Mutating a minibinder against an HPr domain-containing protein

The target is an HPr domain-containing protein from Paenibacillus.

Target sequence: MKKTFIVKNTDGLHYRPASLIVEIAQQAPCSLKLIKEGKTANPASMMSILKLGVKYGEAITIETEGDHAESILDAIGRIIETNEE

Starting binder: GEYDKLIKEFIDFVKKAIDSENPFEKIMKFLTSFKVETEEEQKFLDLLFALFTLKVEKRRGLPPRKSLIRYILSFPDFPDEASRIKEELEKIQ

Here is the predicted structure of the unmutated complex.
Amino acid sequence: MKKTFIVKNTDGLHYRPASLIVEIAQQAPCSLKLIKEGKTANPASMMSILKLGVKYGEAITIETEGDHAESILDAIGRIIETNEE
Amino acid sequence: GEYDKLIKEFIDFVKKAIDSENPFEKIMKFLTSFKVETEEEQKFLDLLFALFTLKVEKRRGLPPRKSLIRYILSFPDFPDEASRIKEELEKIQ
Repeated sequence: MKKTFIVKNTDGLHYRPASLIVEIAQQAPCSLKLIKEGKTANPASMMSILKLGVKYGEAITIETEGDHAESILDAIGRIIETNEE
Repeated sequence: GEYDKLIKEFIDFVKKAIDSENPFEKIMKFLTSFKVETEEEQKFLDLLFALFTLKVEKRRGLPPRKSLIRYILSFPDFPDEASRIKEELEKIQ
């Protein structure tokens, strides 16, 4: 399952949203990938997520496969589309 | 131990970077400068990043986040190293 989200955090996908994504990814019963412009990140690693360098207004694609793939994708998508300060 | 030199370099880095304008840019630059050959080595760098993040939040008076603590605890392969690093980080004023 695959869906693209626009980053709505004004500081981009920085360490705070990254840590929330990692928490979900490490407990997920499905496989997960974050993809930006052909680059793939392991969402279970904060450094991997941050290396994507995703900024406010940029697109990021989430790919999930397996158990609860849709609900996990939606949960991570909400983090990406939420402006946290 | 195996990571003694890296731990020393990390602690010295934290002393210099913790109050800088962009500490998270500095820590990423520091950690990505190391040549990583194994998954274990990458996991150790992820642990260092998480411990640095916790120190920055504590320095800024922020409460520890449950997600960050769970992430740190997900690295069971480095219990002695994590304890040593936590002790050294507590000494940094």

All structures and binding changes here are computed rather than measured, reflecting how a structure prediction model rates each mutant's interface.

1. What does Y71N do to the starting design, our first reference? The binder's Y71, in helix 4, rests against target V22, Q26 and M46 and hydrogen bonds to the M46 backbone. Predicted binding is weaker. The mutant cannot be placed reliably on the target, but asparagine is probably too short to span the same surface.

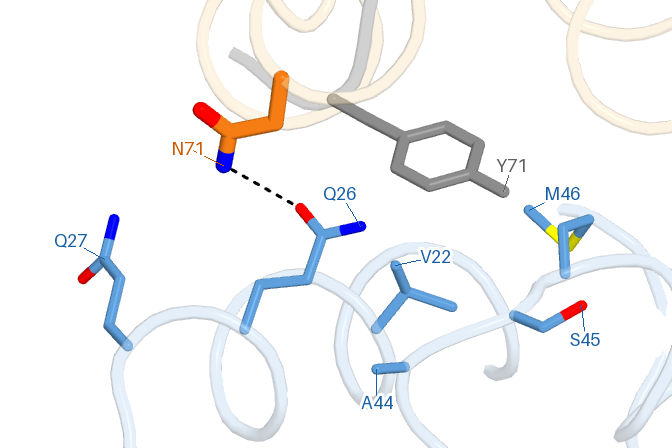
Y71N, with the old side chain in gray, the new one in orange, and target V22, Q26, Q27, A44, S45 and M46 in blue. Each close-up shows one of several predicted models, with close polar atoms joined by dashes; the discussion ignores those that don't recur across predictions.

2. What about Y71F, which keeps the ring that meets target V22, Q26 and M46 but removes its hydroxyl? This mutant is also a poorer predicted binder, and its position on the target is uncertain. The ring alone seems insufficient, which suggests that the hydrogen bond to the target backbone matters.

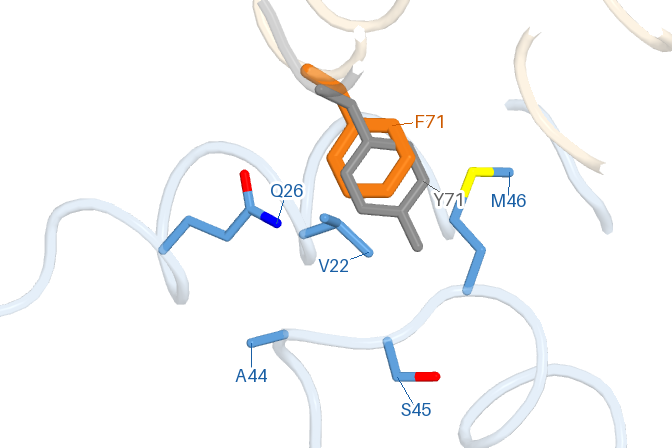
Y71F near target V22, Q26 and M46.

3. How do E57Y and L68S fare together? In binder helix 3, E57 lies against target Y15 and forms a salt bridge with target R16, while binder L68 only grazes target M46. Predicted binding is much weaker, and no dependable bound arrangement emerges. Losing glutamate's polar interactions may contribute, but the two mutations cannot be judged separately.

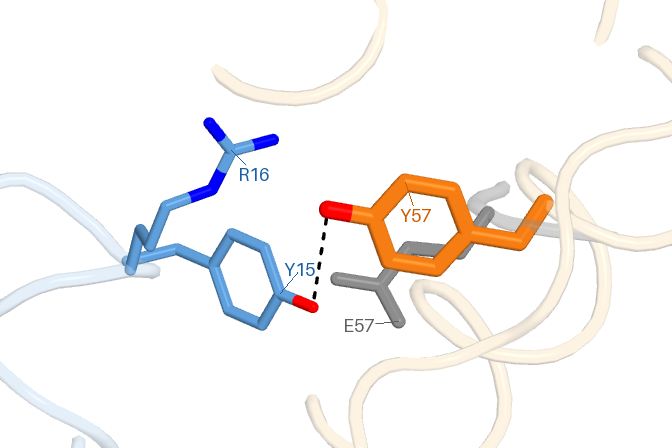
E57Y beside target Y15 and R16.

4. What follows from L31I, at a helix 2 position that touches target M47? The result is a poorer predicted binder, whose contacts are uncertain. Isoleucine matches leucine in size but branches nearer the backbone, so it may suit the helix or the neighboring methionine less well.

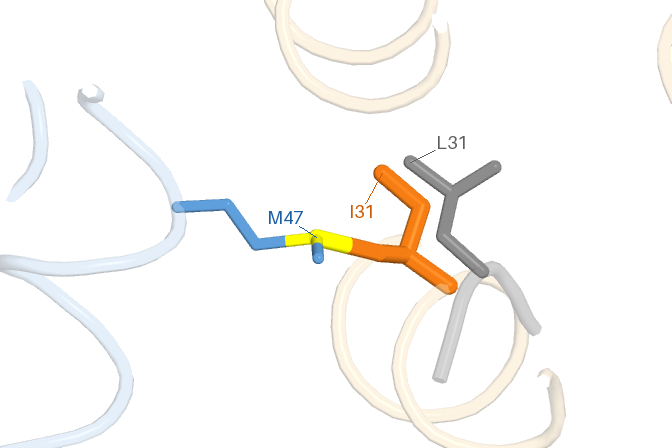
L31I next to target M47.

5. How does the binder respond to F24E, which replaces a helix 2 ring lying against target Y15? Predicted binding weakens. There is no trustworthy complex to inspect, but a charged carboxylate is likely an unsuitable substitute for a nonpolar ring beside the tyrosine.

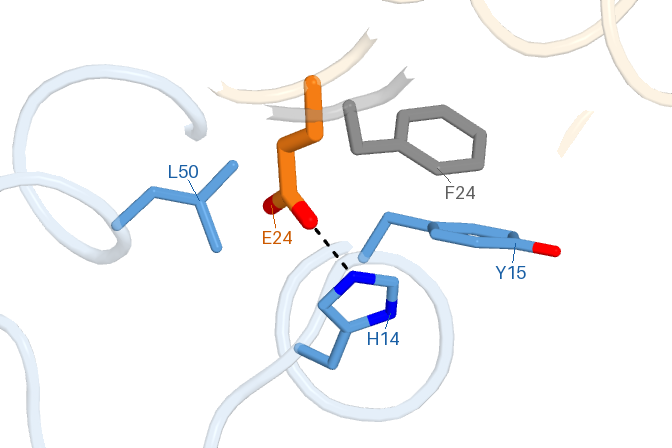
F24E with target H14, Y15 and L50.

6. What happens with Q42F, where the helix 3 glutamine only brushes target M47 and K51? The mutant is a poorer predicted binder and has no well-defined placement. Such marginal original contacts do not explain the loss. The starting design remains the reference.

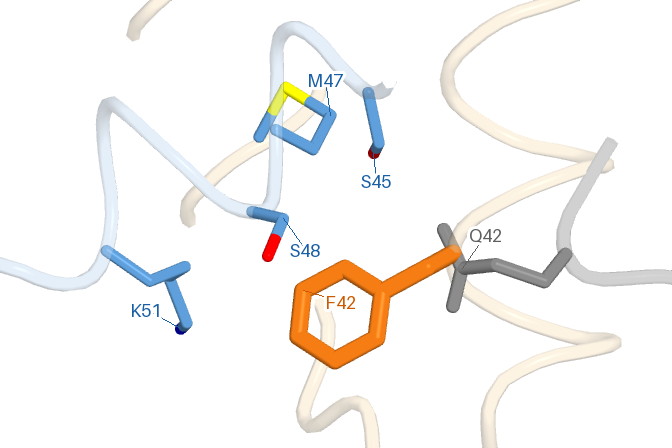
Q42F near target S45, M47, S48 and K51.

7. What comes of pairing F49M with R65T? F49 in helix 3 nestles against target M46, M47 and L50. The binder's loop residue R65 hydrogen bonds to target S19 and touches target R16, bringing like charges together. Predicted binding is much stronger, and this double mutant becomes the reference. M49 touches target M47 and L50, while T65 hydrogen bonds to target R16. Binder E57 and S67 gain hydrogen bonds to target Y15 and S19, respectively; binder D46 settles against target S45, and S67 leaves target E23. Relief of charge repulsion is a plausible cause, though this mutant alone cannot divide the credit.

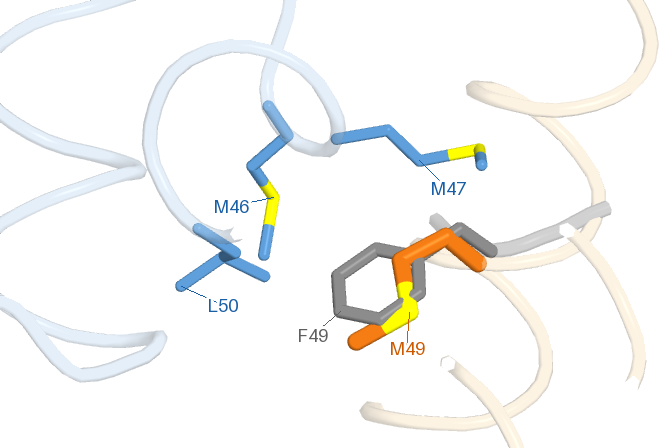
F49M facing target M46, M47 and L50.

8. What is the effect of M28S, at a helix 2 methionine that now leans on target L50 and K51? It gives a far poorer predicted binder, with no reliable docking arrangement. Small, polar serine probably cannot cover the leucine and the hydrocarbon stem of the lysine as methionine does.

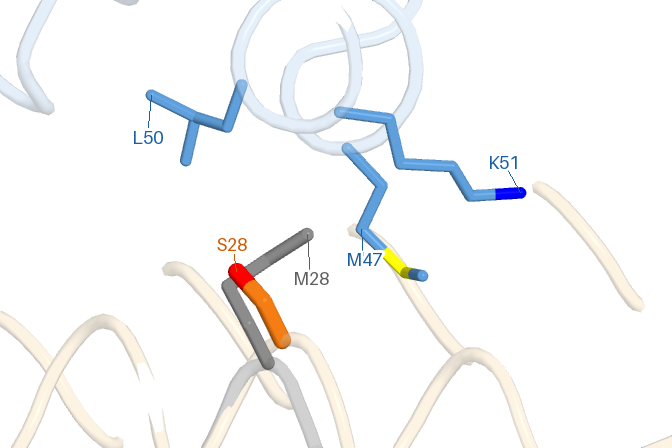
M28S with target M47, L50 and K51.

9. How does L68V turn out, shortening a helix 4 side chain that now presses on target S19 and M46? Predicted binding is stronger, so V68 is carried forward in the reference. Valine only skims target Y15 and S19, while binder D46 gains a hydrogen bond to the backbone of target M46. A smaller side chain that is still nonpolar may let the surrounding interface settle more closely.

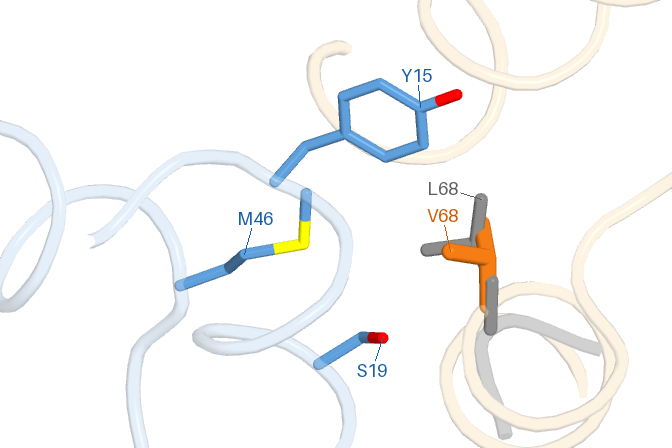
L68V among target Y15, S19 and M46.

10. What do P23K and M28L do together in helix 2? P23 makes no lasting contact with the target, whereas M28 touches target M47, L50 and K51. Predicted binding is far weaker. K23 likewise has no steady partner and L28 keeps methionine's partners, but binder E57 loses its hydrogen bond to target Y15. The contacts at the mutated sites do not explain so large a drop, and neither mutation is isolated here.

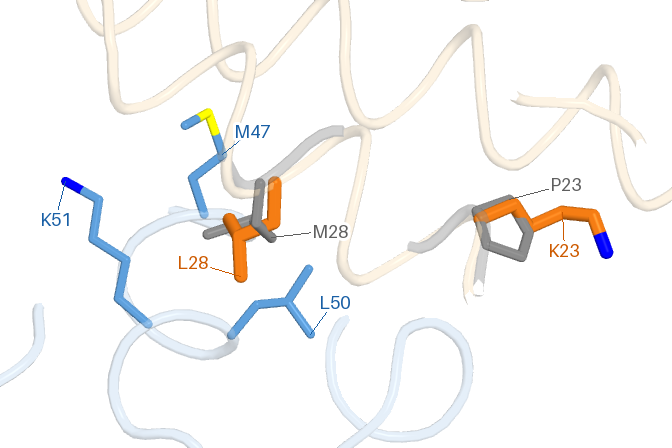
M28L and P23K, shown with target M47, L50 and K51.

11. What does R70L change, given that this helix 4 arginine lies along target E23 and forms a salt bridge with it? The mutant is a much poorer predicted binder. Leucine still touches E23 but cannot pair with its charge, and binder D46 and Y71 both lose their hydrogen bonds to the backbone of target M46. The salt bridge may therefore help position the wider interface.

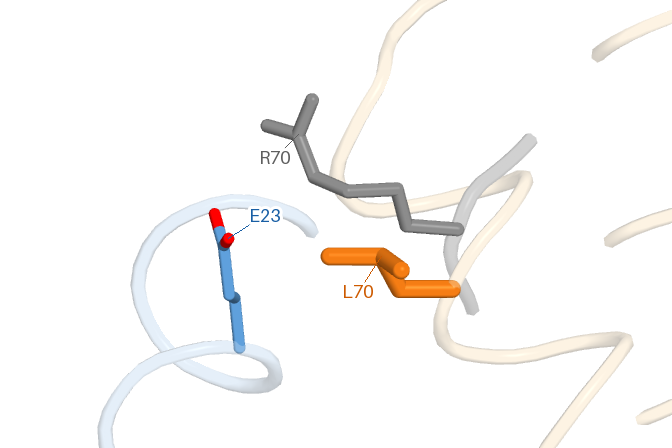
R70L opposite target E23.

12. What happens when M49F restores the starting residue, replacing a methionine that contacts target M47 and L50? This is a better predicted binder and becomes the reference, with T65 and V68 retained. The ring keeps those partners and also reaches target Y15 and M46, probably filling the nonpolar surface more completely. This suggests that R65T drives the gain in mutant 7, although position 68 differs between the two comparisons.

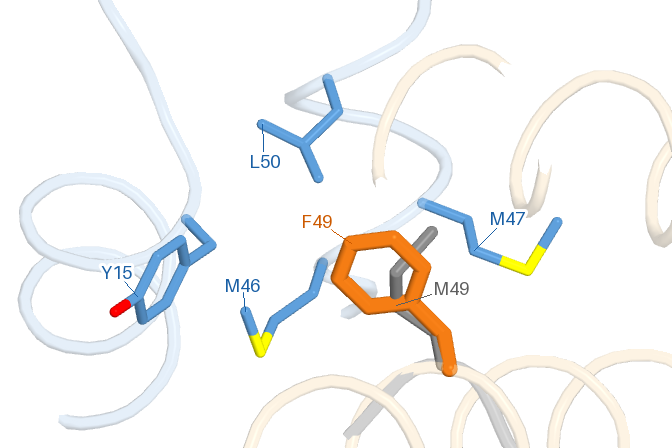
M49F with target Y15, M46, M47 and L50.

13. How does D46I play out? This helix 3 aspartate touches target S45 and M47, and hydrogen bonds to S45 and to the backbone of target M46 and M47. Predicted binding is much weaker, and the bound arrangement is uncertain. A carboxylate is well suited to accepting hydrogen bonds at the start of a target helix, and isoleucine likely leaves those groups without a partner.

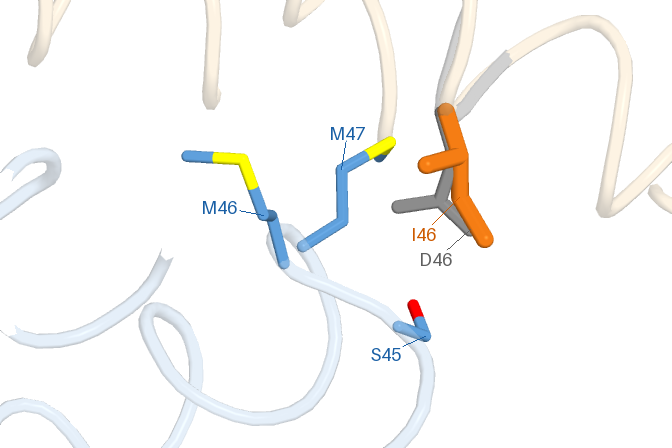
D46I, laid onto the reference's pose, beside target S45, M46 and M47.

14. What results from combining M28I and Y71I? Binder M28 covers target M47, L50 and K51, while Y71 meets target V22, Q26 and M46 and hydrogen bonds to the M46 backbone. The pair makes a far poorer predicted binder that cannot be positioned with confidence. Losing tyrosine is a likely contributor, given mutants 1 and 2, but the share due to M28I is unknown.

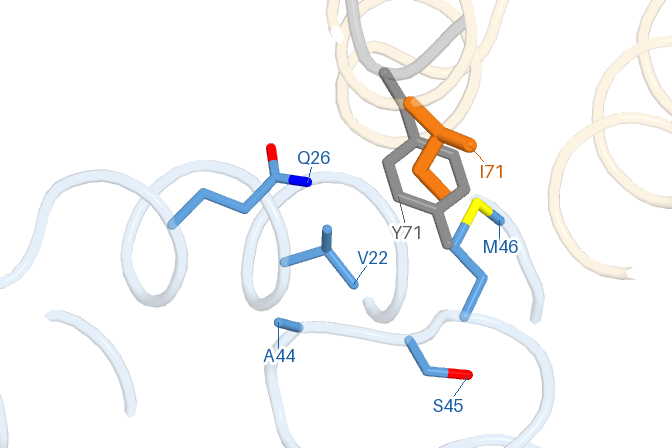
Y71I, overlaid on the reference's pose, near target V22, Q26 and M46.

15. What does M28L do alone, where methionine touches target M47, L50 and K51? Predicted binding is about the same, and the reference keeps M28. Leucine reaches the same partners, apparently supplying enough nonpolar bulk, although binder F49 loses touch with target Y15. This points toward P23K as the trouble in mutant 10, perhaps through a change in backbone shape, though the two references differ at position 49.

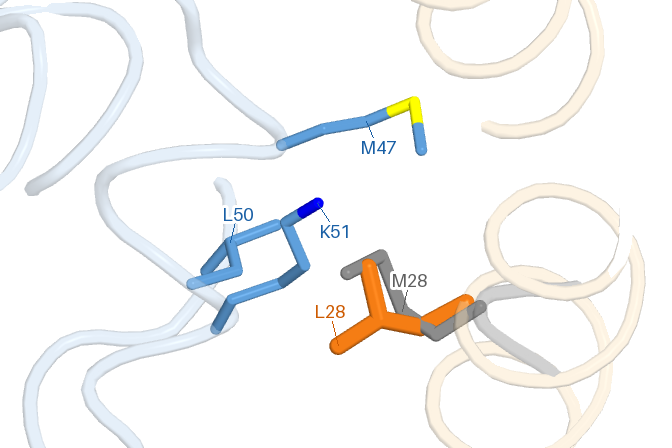
M28L beside target M47, L50 and K51.

16. How does R70F fare, putting a ring in place of the arginine that contacts and pairs with target E23? Predicted binding is far weaker, with no credible placement of the binder. Together with R70L, this suggests that nonpolar bulk cannot stand in for a positive charge opposite the glutamate.

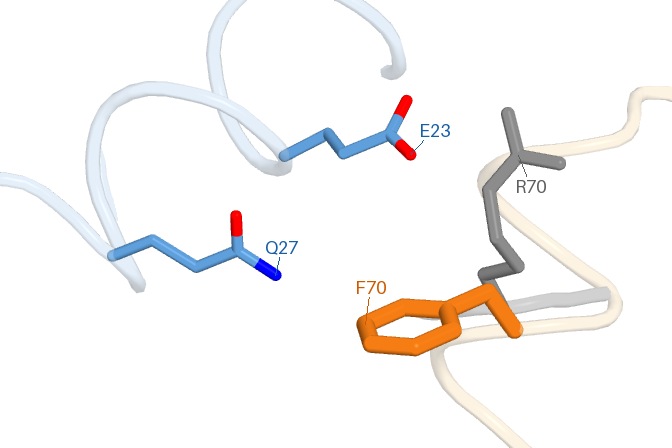
R70F near target E23 and Q27.

17. What is the outcome of E57I, now that the glutamate both touches and hydrogen bonds to target Y15? It yields a much poorer predicted binder. The new contacts cannot be read reliably, but isoleucine's side chain cannot form that hydrogen bond, and losing a negative charge near target R16 may add to the cost.

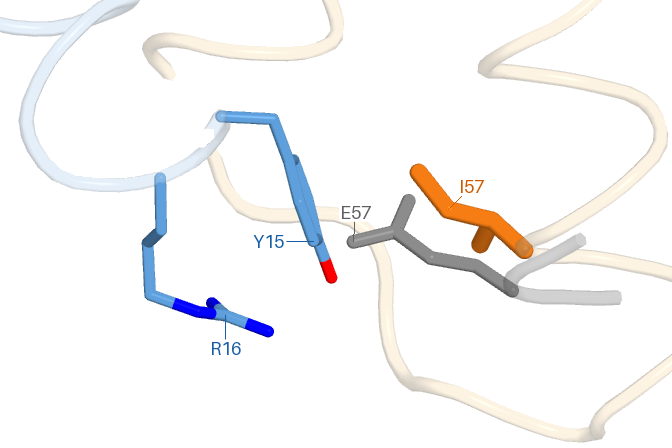
E57I with target Y15 and R16.

18. What does T65I do in the binder's loop, where threonine now makes only glancing contact with target Y15, R16 and S19? Predicted binding is much weaker. Isoleucine sits against target Y15 and R16, binder E57 gains a salt bridge with R16, and binder S67 meets target L20. However, binder L45 and D46 lose contact with target M47, and D46 loses its hydrogen bond to the backbone of target M46. The added contacts may come at the price of tilting the binder away from those methionines.

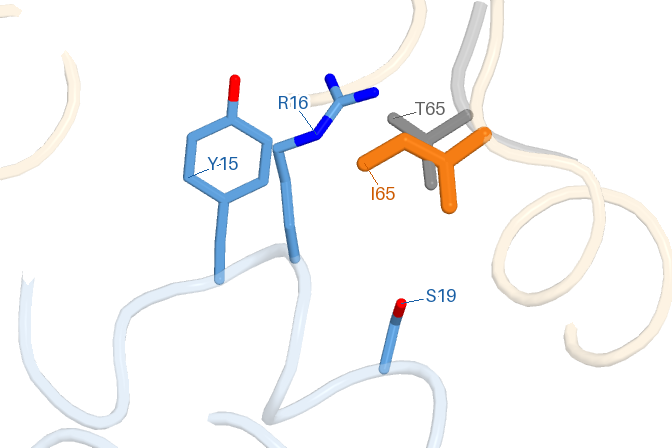
T65I near target Y15, R16 and S19.

The best design overall is mutant 12, a far better predicted binder than the start, with a confidently modelled interface. It carries only R65T and L68V, since position 49 returns to phenylalanine.

Final binder: GEYDKLIKEFIDFVKKAIDSENPFEKIMKFLTSFKVETEEEQKFLDLLFALFTLKVEKRRGLPPTKSVIRYILSFPDFPDEASRIKEELEKIQ

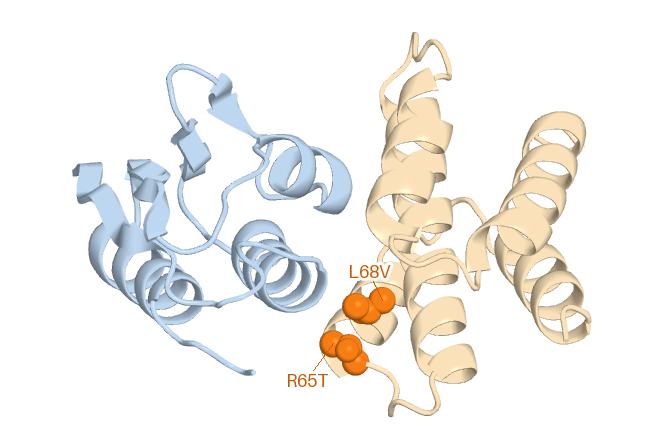
The whole final complex, with the target in pale blue, the binder in pale orange, and the side chains changed by R65T and L68V as orange spheres.

What does this target want from a binder? The predictions favor nonpolar cover over target Y15, M46, M47 and L50. On the binder, that means phenylalanine at 24 and 49, leucine at 31, and methionine or leucine at 28.

They also favor specific polar partners around that surface: binder D46 for target S45 and the adjoining backbone, E57 for target Y15, and R70 for target E23. Binder Y71 appears to need both its ring, against target V22, Q26 and M46, and its hydroxyl, for the M46 backbone. Near target Y15, R16 and S19, modest side chains do best, with neutral, polar threonine at binder position 65 and valine at 68.

The predictions argue against nonpolar replacements for binder D46, E57 or R70, serine at 28, glutamate at 24, phenylalanine at 42 and isoleucine at 65. Less directly, they also disfavor lysine at 23 and a positive charge at 65, next to target R16.